The starting design was a nanobody set against a mostly helical face of its target, a nuclear transport factor 2 family protein from Paraglaciecola.

Target sequence: MNSNKIEHFVSVYQNLNKDNLALLKDIYHHDVVFIDPMHKVDGIKDLEQYFSHLYSNVQSITFNIDESIEIADKGFLYWTMIYCHPYLNGGKPINVTGHSRLTFKNGWVIFHQDYVDTNAMIFEYIPVIGRLIKHLKKRASK

Starting nanobody: EVQLVESGGGLVQAGGSLRLSCVASGIISDLDSMAWYRQPPGNERDWVATIYKEQTFYADSVKGRFTVSRDNAKNTLYLQMNSLEPEDTATYYCWDRDRDIWGQGTLVTVSS

Computed backbone of the complex, before any changes:
Amino acid sequence: MNSNKIEHFVSVYQNLNKDNLALLKDIYHHDVVFIDPMHKVDGIKDLEQYFSHLYSNVQSITFNIDESIEIADKGFLYWTMIYCHPYLNGGKPINVTGHSRLTFKNGWVIFHQDYVDTNAMIFEYIPVIGRLIKHLKKRASK
Amino acid sequence: EVQLVESGGGLVQAGGSLRLSCVASGIISDLDSMAWYRQPPGNERDWVATIYKEQTFYADSVKGRFTVSRDNAKNTLYLQMNSLEPEDTATYYCWDRDRDIWGQGTLVTVSS
């Protein structure tokens, strides 16, 4: 019988929202290393904070796993993320495709690296808009 | 300190049913954050089901046959297992996510 580690991960990951991010502990090792094109995050505590920040800064986000592959202690995900932000793409949905490389330890993901397949223009908007939003929030709170 | 003790395992014929219990001793405010795992003989521990608040998640291999539930008044997590198959033979463990503690397990053997 094959292991179901990646199945568990996909079941939880696709159902994450800003109110259930404690579920990250079900799928990530406490010593996880998480890498995406913008950040490297060490440990489950910082990962929960990172996801909390991410999910709070979008109007909506949907994360669909199109394909998942598990081989021994490795996992591979091919996904589409759809999100909306009022300052991006005129508030219309933005589709980002990508894939992830996972390493499992004792059933939990201890290494997660995201690769983004979206063109550079959309990718550049995310970092620039994030800094702009932080700047605007500072000015508005005064 | 908090302990988890599973019970209800045993030998059952294929097609039969069992109900596993996981009793939490000590101070627990709720059982909102729990899971069931199983370890087949000679294999890695597999995820079976998760309960988080009102959400439940099941492995595809057990969907429609197994149901997780809880009774906070009795500090007990349940796994109702119906239509059991020989592939369900395993030691079953409950897990408290927030405290990262495991029970000692209860053996389920499903004969063909």

All structures and binding effects here are predictions, not measurements, and may be mistaken. Residues are numbered sequentially along each chain.

From CDR2, Tyr52 lay against target Asn20, Ala22 and Leu23, Gln55 hydrogen-bonded to Asn20, and Phe57 covered Ser11, Asn15 and Leu23. From CDR3, Trp95 touched target Asp26 and Trp108, and Arg97 formed a salt bridge with Asp26. Framework residues Glu44, Trp47 and Asp60 met the target's N-terminal stretch, while Trp102 rested on its Trp108.

Round 1 tested D100E in CDR3, which was predicted to be beneficial. Asp100 had made no stable contact, whereas the glutamate lay against target His30 and hydrogen-bonded to it. The extra methylene probably supplied the reach to that loop. This design became the current lead.

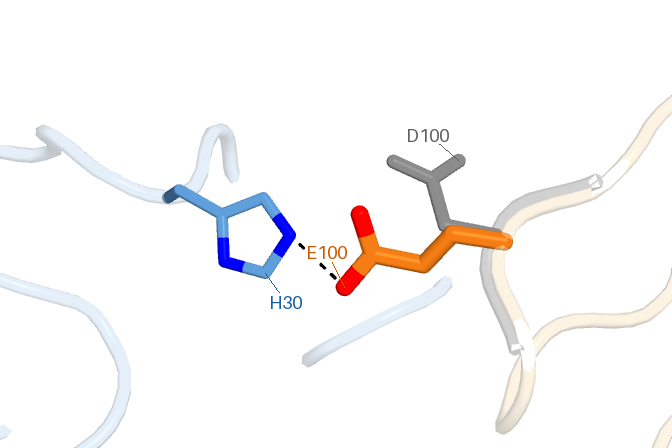
D100E beside target His30, with the old side chain in gray, the new one in orange and the target in blue. These views use one predicted model apiece and draw its polar contacts as dashes; some don't hold up in repeat predictions, and the text doesn't count them.

In round 2, the CDR1 mutation S33F was predicted to be advantageous and was carried forward. Serine had no lasting hold on the target, but the phenyl ring spread over its Ala22, Leu23, Lys25 and Asp26, plausibly burying more of that helix. Binder Trp47 also gained a hydrogen bond to target His8, and binder Thr50 settled against Asp26.

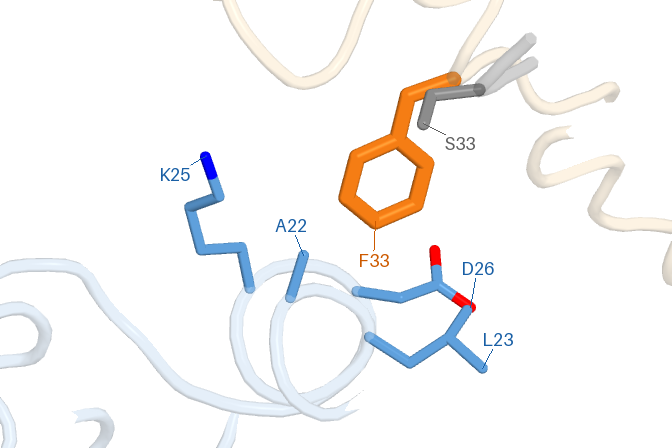
S33F with target Ala22, Leu23, Lys25 and Asp26.

Round 3 introduced A35Y in CDR1 and was predicted to be severely damaging. Ala35 had only grazed target Asp26, and with tyrosine the nanobody could not be placed reliably. There may have been no room for a large ring, though no dependable contacts were available to confirm this.

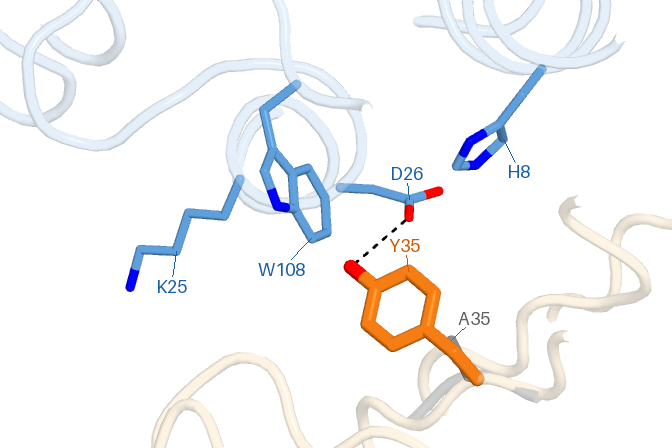
A35Y with target His8, Lys25, Asp26 and Trp108.

F57R, in round 4, was predicted to be strongly deleterious. In the current lead, this CDR2 ring covered target Ser11, Val12, Asn15 and Leu23, of which arginine kept only Ser11. The hydrogen bonds from binder Trp47 to His8 and binder Gln55 to Asn20 also disappeared. A flexible, charged side chain seemed poorly suited to this partly hydrophobic patch.

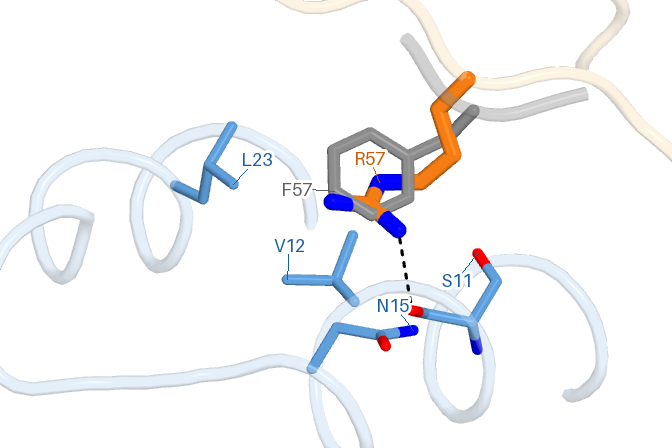
F57R with target Ser11, Val12, Asn15 and Leu23.

Round 5 brought Y52I in CDR2, predicted to be highly damaging. Isoleucine still touched target Ala22 and Leu23 but no longer reached Asn20. Binder Phe33 also came away from Ala22 and Leu23, and binder Phe57 from Val12, suggesting that the broad tyrosine ring had helped seat its neighbours.

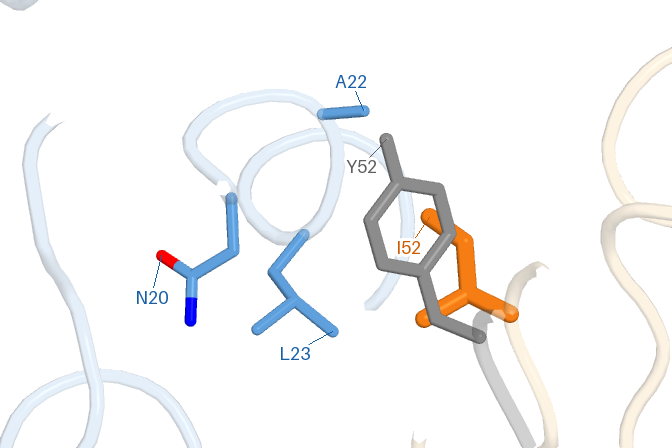
Y52I with target Asn20, Ala22 and Leu23.

The round 6 mutation, F33Y, was predicted to be strongly deleterious. Tyrosine retained the ring's contacts and added hydrogen bonds to the backbone of target Ala22, Leu23 and Asp26, so the contacts did not explain the loss. One possibility is that burying the hydroxyl cost more than those bonds returned.

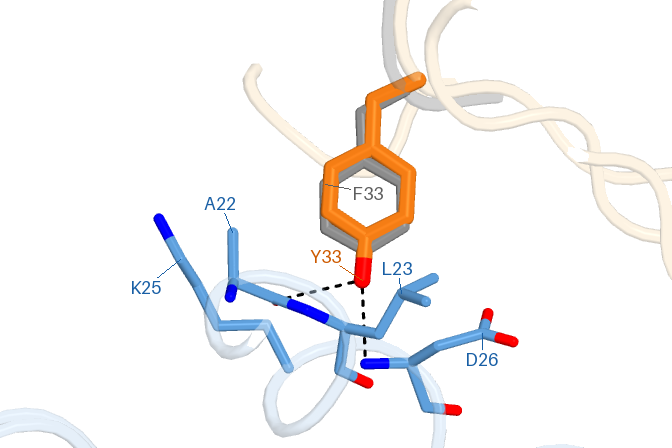
F33Y with target Ala22, Leu23, Lys25 and Asp26.

In round 7, T50V in CDR2 was predicted to be very damaging. Valine, which resembles threonine with a methyl in place of the hydroxyl, stayed against target Asp26 but could not keep the hydrogen bond to it. Depriving that carboxylate of a polar partner was the likely cost.

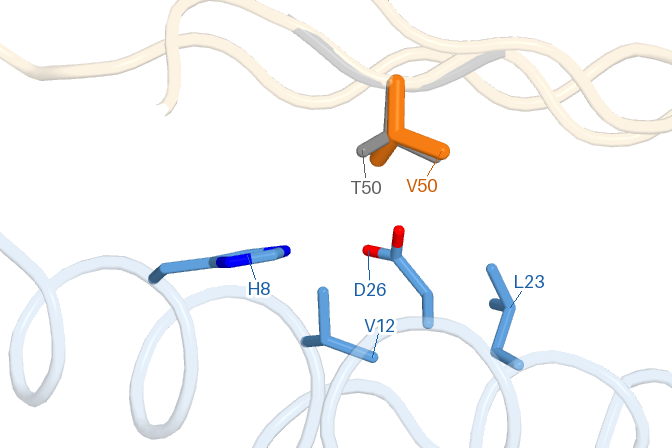
T50V with target His8, Val12, Leu23 and Asp26.

Round 8 combined F33H with D98L in CDR3, and the pair was predicted to be severely deleterious. Histidine hydrogen-bonded to target Asp26 but gave up Ala22 and Lys25, while leucine removed the salt bridge from binder Asp98 to Lys25. Binder Arg97 regained its salt bridge with Asp26, but Thr50 lost its hold on that residue and Trp47 its bond to target His8. The effect could not be assigned to either mutation alone.

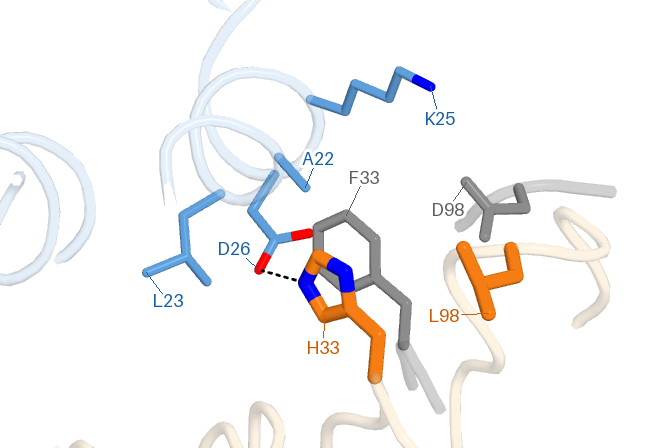
F33H and D98L with target Ala22, Leu23, Lys25 and Asp26.

W95F in CDR3, tried in round 9, was predicted to be neutral. Phenylalanine leaned on target Trp108 as tryptophan had, so a smaller aromatic ring appeared sufficient. The current lead kept Trp95.

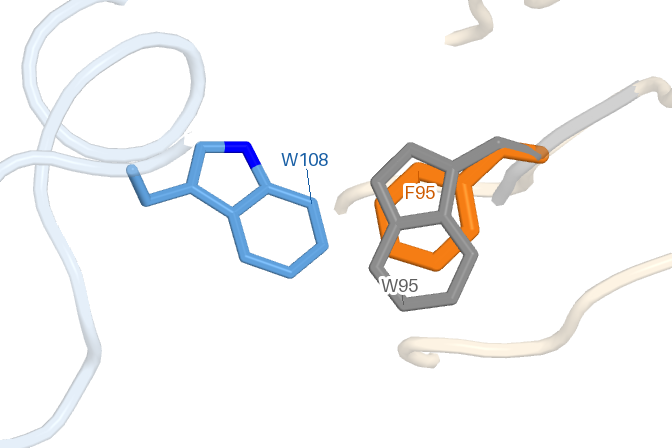
W95F with target Trp108.

Round 10 paired F33N with F57M, a combination predicted to be highly damaging. Methionine reached the same target residues as Phe57. Asparagine traded the broad packing of Phe33 for a hydrogen bond to target Asp26, and binder Thr50 lost contact with Asp26, as in round 8. A polar residue at 33 may have competed with Thr50, although the methionine could also have contributed.

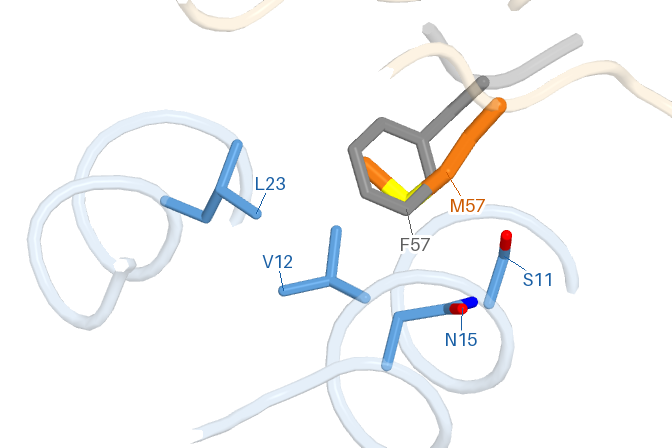
F57M with target Ser11, Val12, Asn15 and Leu23.

Together, Y52F and D98S in round 11 were predicted to be deleterious. Phe52 preserved the contacts with target Asn20, Ala22 and Leu23, whereas Ser98 offered nothing in place of the salt bridge to Lys25. The lost charge pair was the more visible explanation, but a role for the tyrosine hydroxyl could not be excluded.

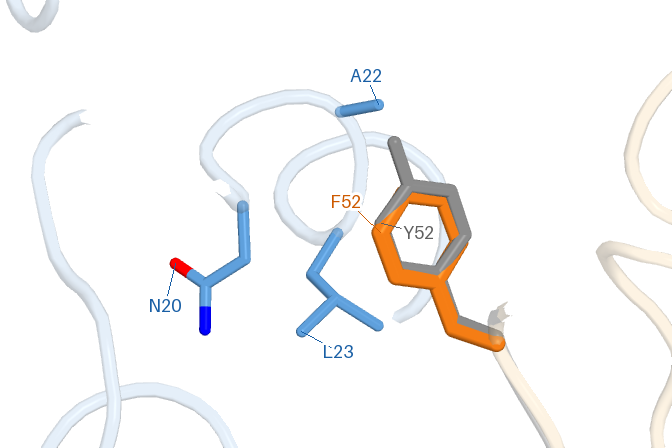
Y52F with target Asn20, Ala22 and Leu23.

Round 12 made F33L and R97I, which were jointly predicted to be beneficial, and both entered the current lead. Leucine touched only target Ala22, a smaller footprint than the ring's. Arg97 had rested on target Lys25 and hydrogen-bonded to the backbone of Lys25 and Tyr28, while isoleucine lay against Lys25 and Asp26 without those bonds. The compact nonpolar pair may have fitted the helix more comfortably, but neither mutation was tested alone.

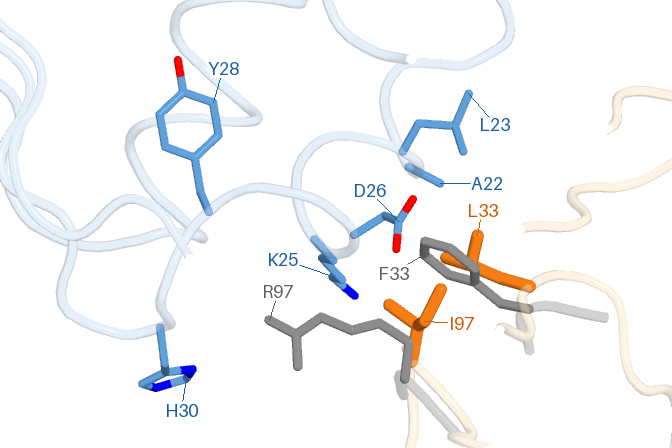
F33L and R97I with target Ala22, Leu23, Lys25, Asp26, Tyr28 and His30.

In round 13, D98N was predicted to be tolerated, with no clear gain. A hydrogen bond to target Lys25 replaced the salt bridge, and binder Asn43 and Trp47 picked up contacts with target Met1 and Ser11, respectively. A neutral polar partner apparently served the lysine about as well. Asp98 was retained.

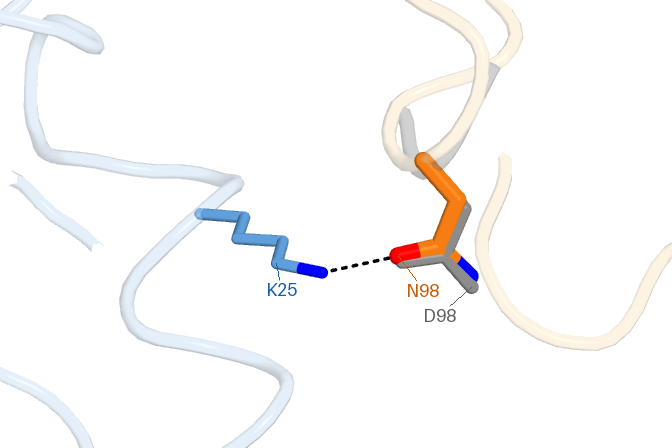
D98N with target Lys25.

The round 14 mutations, I97V and D98R, were predicted to be neutral as a pair and were not adopted. Valine kept isoleucine's contacts with target Lys25 and Asp26, while arginine replaced the salt bridge with a positive charge near Lys25. The contacts did not explain why this carried no net penalty, but the result suggested that the bridge was dispensable in this background.

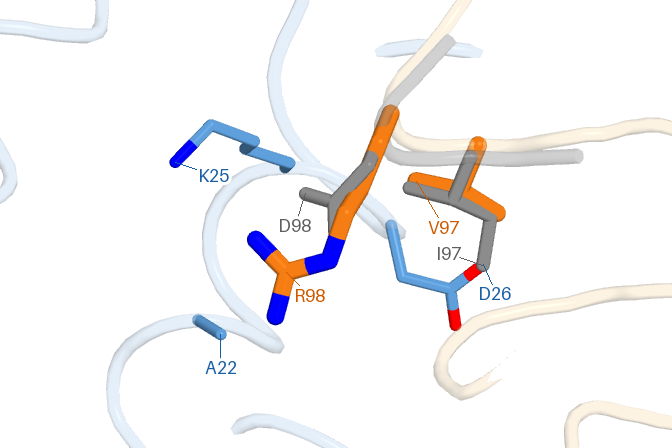
I97V and D98R with target Ala22, Lys25 and Asp26.

Round 15 tested L33D, which was predicted to be damaging. Leucine had sat against target Ala22, which aspartate hardly reached. A carboxylate was probably a poor match for that nonpolar surface, especially with target Asp26 nearby.

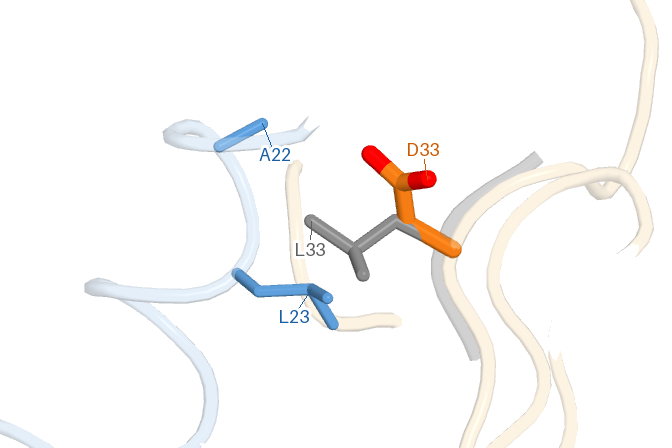
L33D with target Ala22 and Leu23.

The best design overall came from round 12 and carried S33L, R97I and D100E relative to the start. It was predicted to bind far better than the starting nanobody, with a confidently modelled interface.

Final nanobody: EVQLVESGGGLVQAGGSLRLSCVASGIISDLDLMAWYRQPPGNERDWVATIYKEQTFYADSVKGRFTVSRDNAKNTLYLQMNSLEPEDTATYYCWDIDREIWGQGTLVTVSS

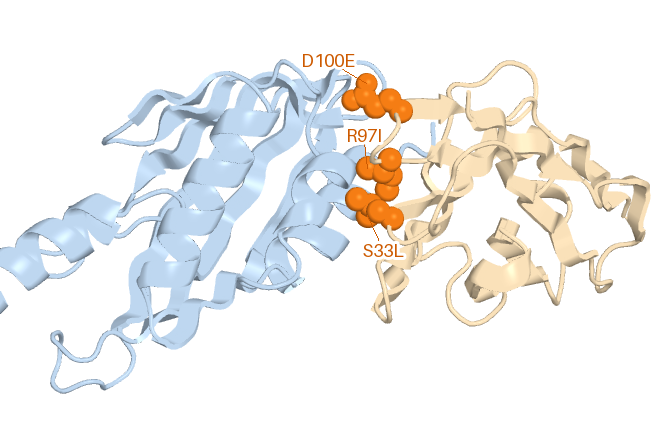
The whole final complex, with the target in pale blue, the binder in pale orange and the side chains changed by S33L, R97I and D100E as orange spheres.

Overall, the predictions favored nonpolar coverage of the target's helices with a few well-placed polar groups. In CDR2, that meant an aromatic ring at 57 over target Val12 and Leu23, tyrosine at 52 across Asn20, Ala22 and Leu23, and the Thr50 hydroxyl on Asp26. Hydrophobic residues were favored at binder positions 33 and 97, with leucine and isoleucine the pair retained, and either tryptophan or phenylalanine served at 95. Glutamate was preferred to aspartate at 100, although its contact with target His30 was not a steady feature of the final model. Binder Asp98 paired with Lys25 but proved replaceable in the final background. Binder Tyr37 and Trp102 on target Trp108, Trp47 on Asn4 and His8, Gln55 on Asn20 and Asp60 on Glu7 completed the interface and were never varied.

The predictions disfavored a bulky ring at binder position 35, polar or charged groups at 33, arginine at 57, isoleucine at 52 and loss of the hydroxyl at 50. Extra hydrogen bonds alone were no assurance of better predicted binding.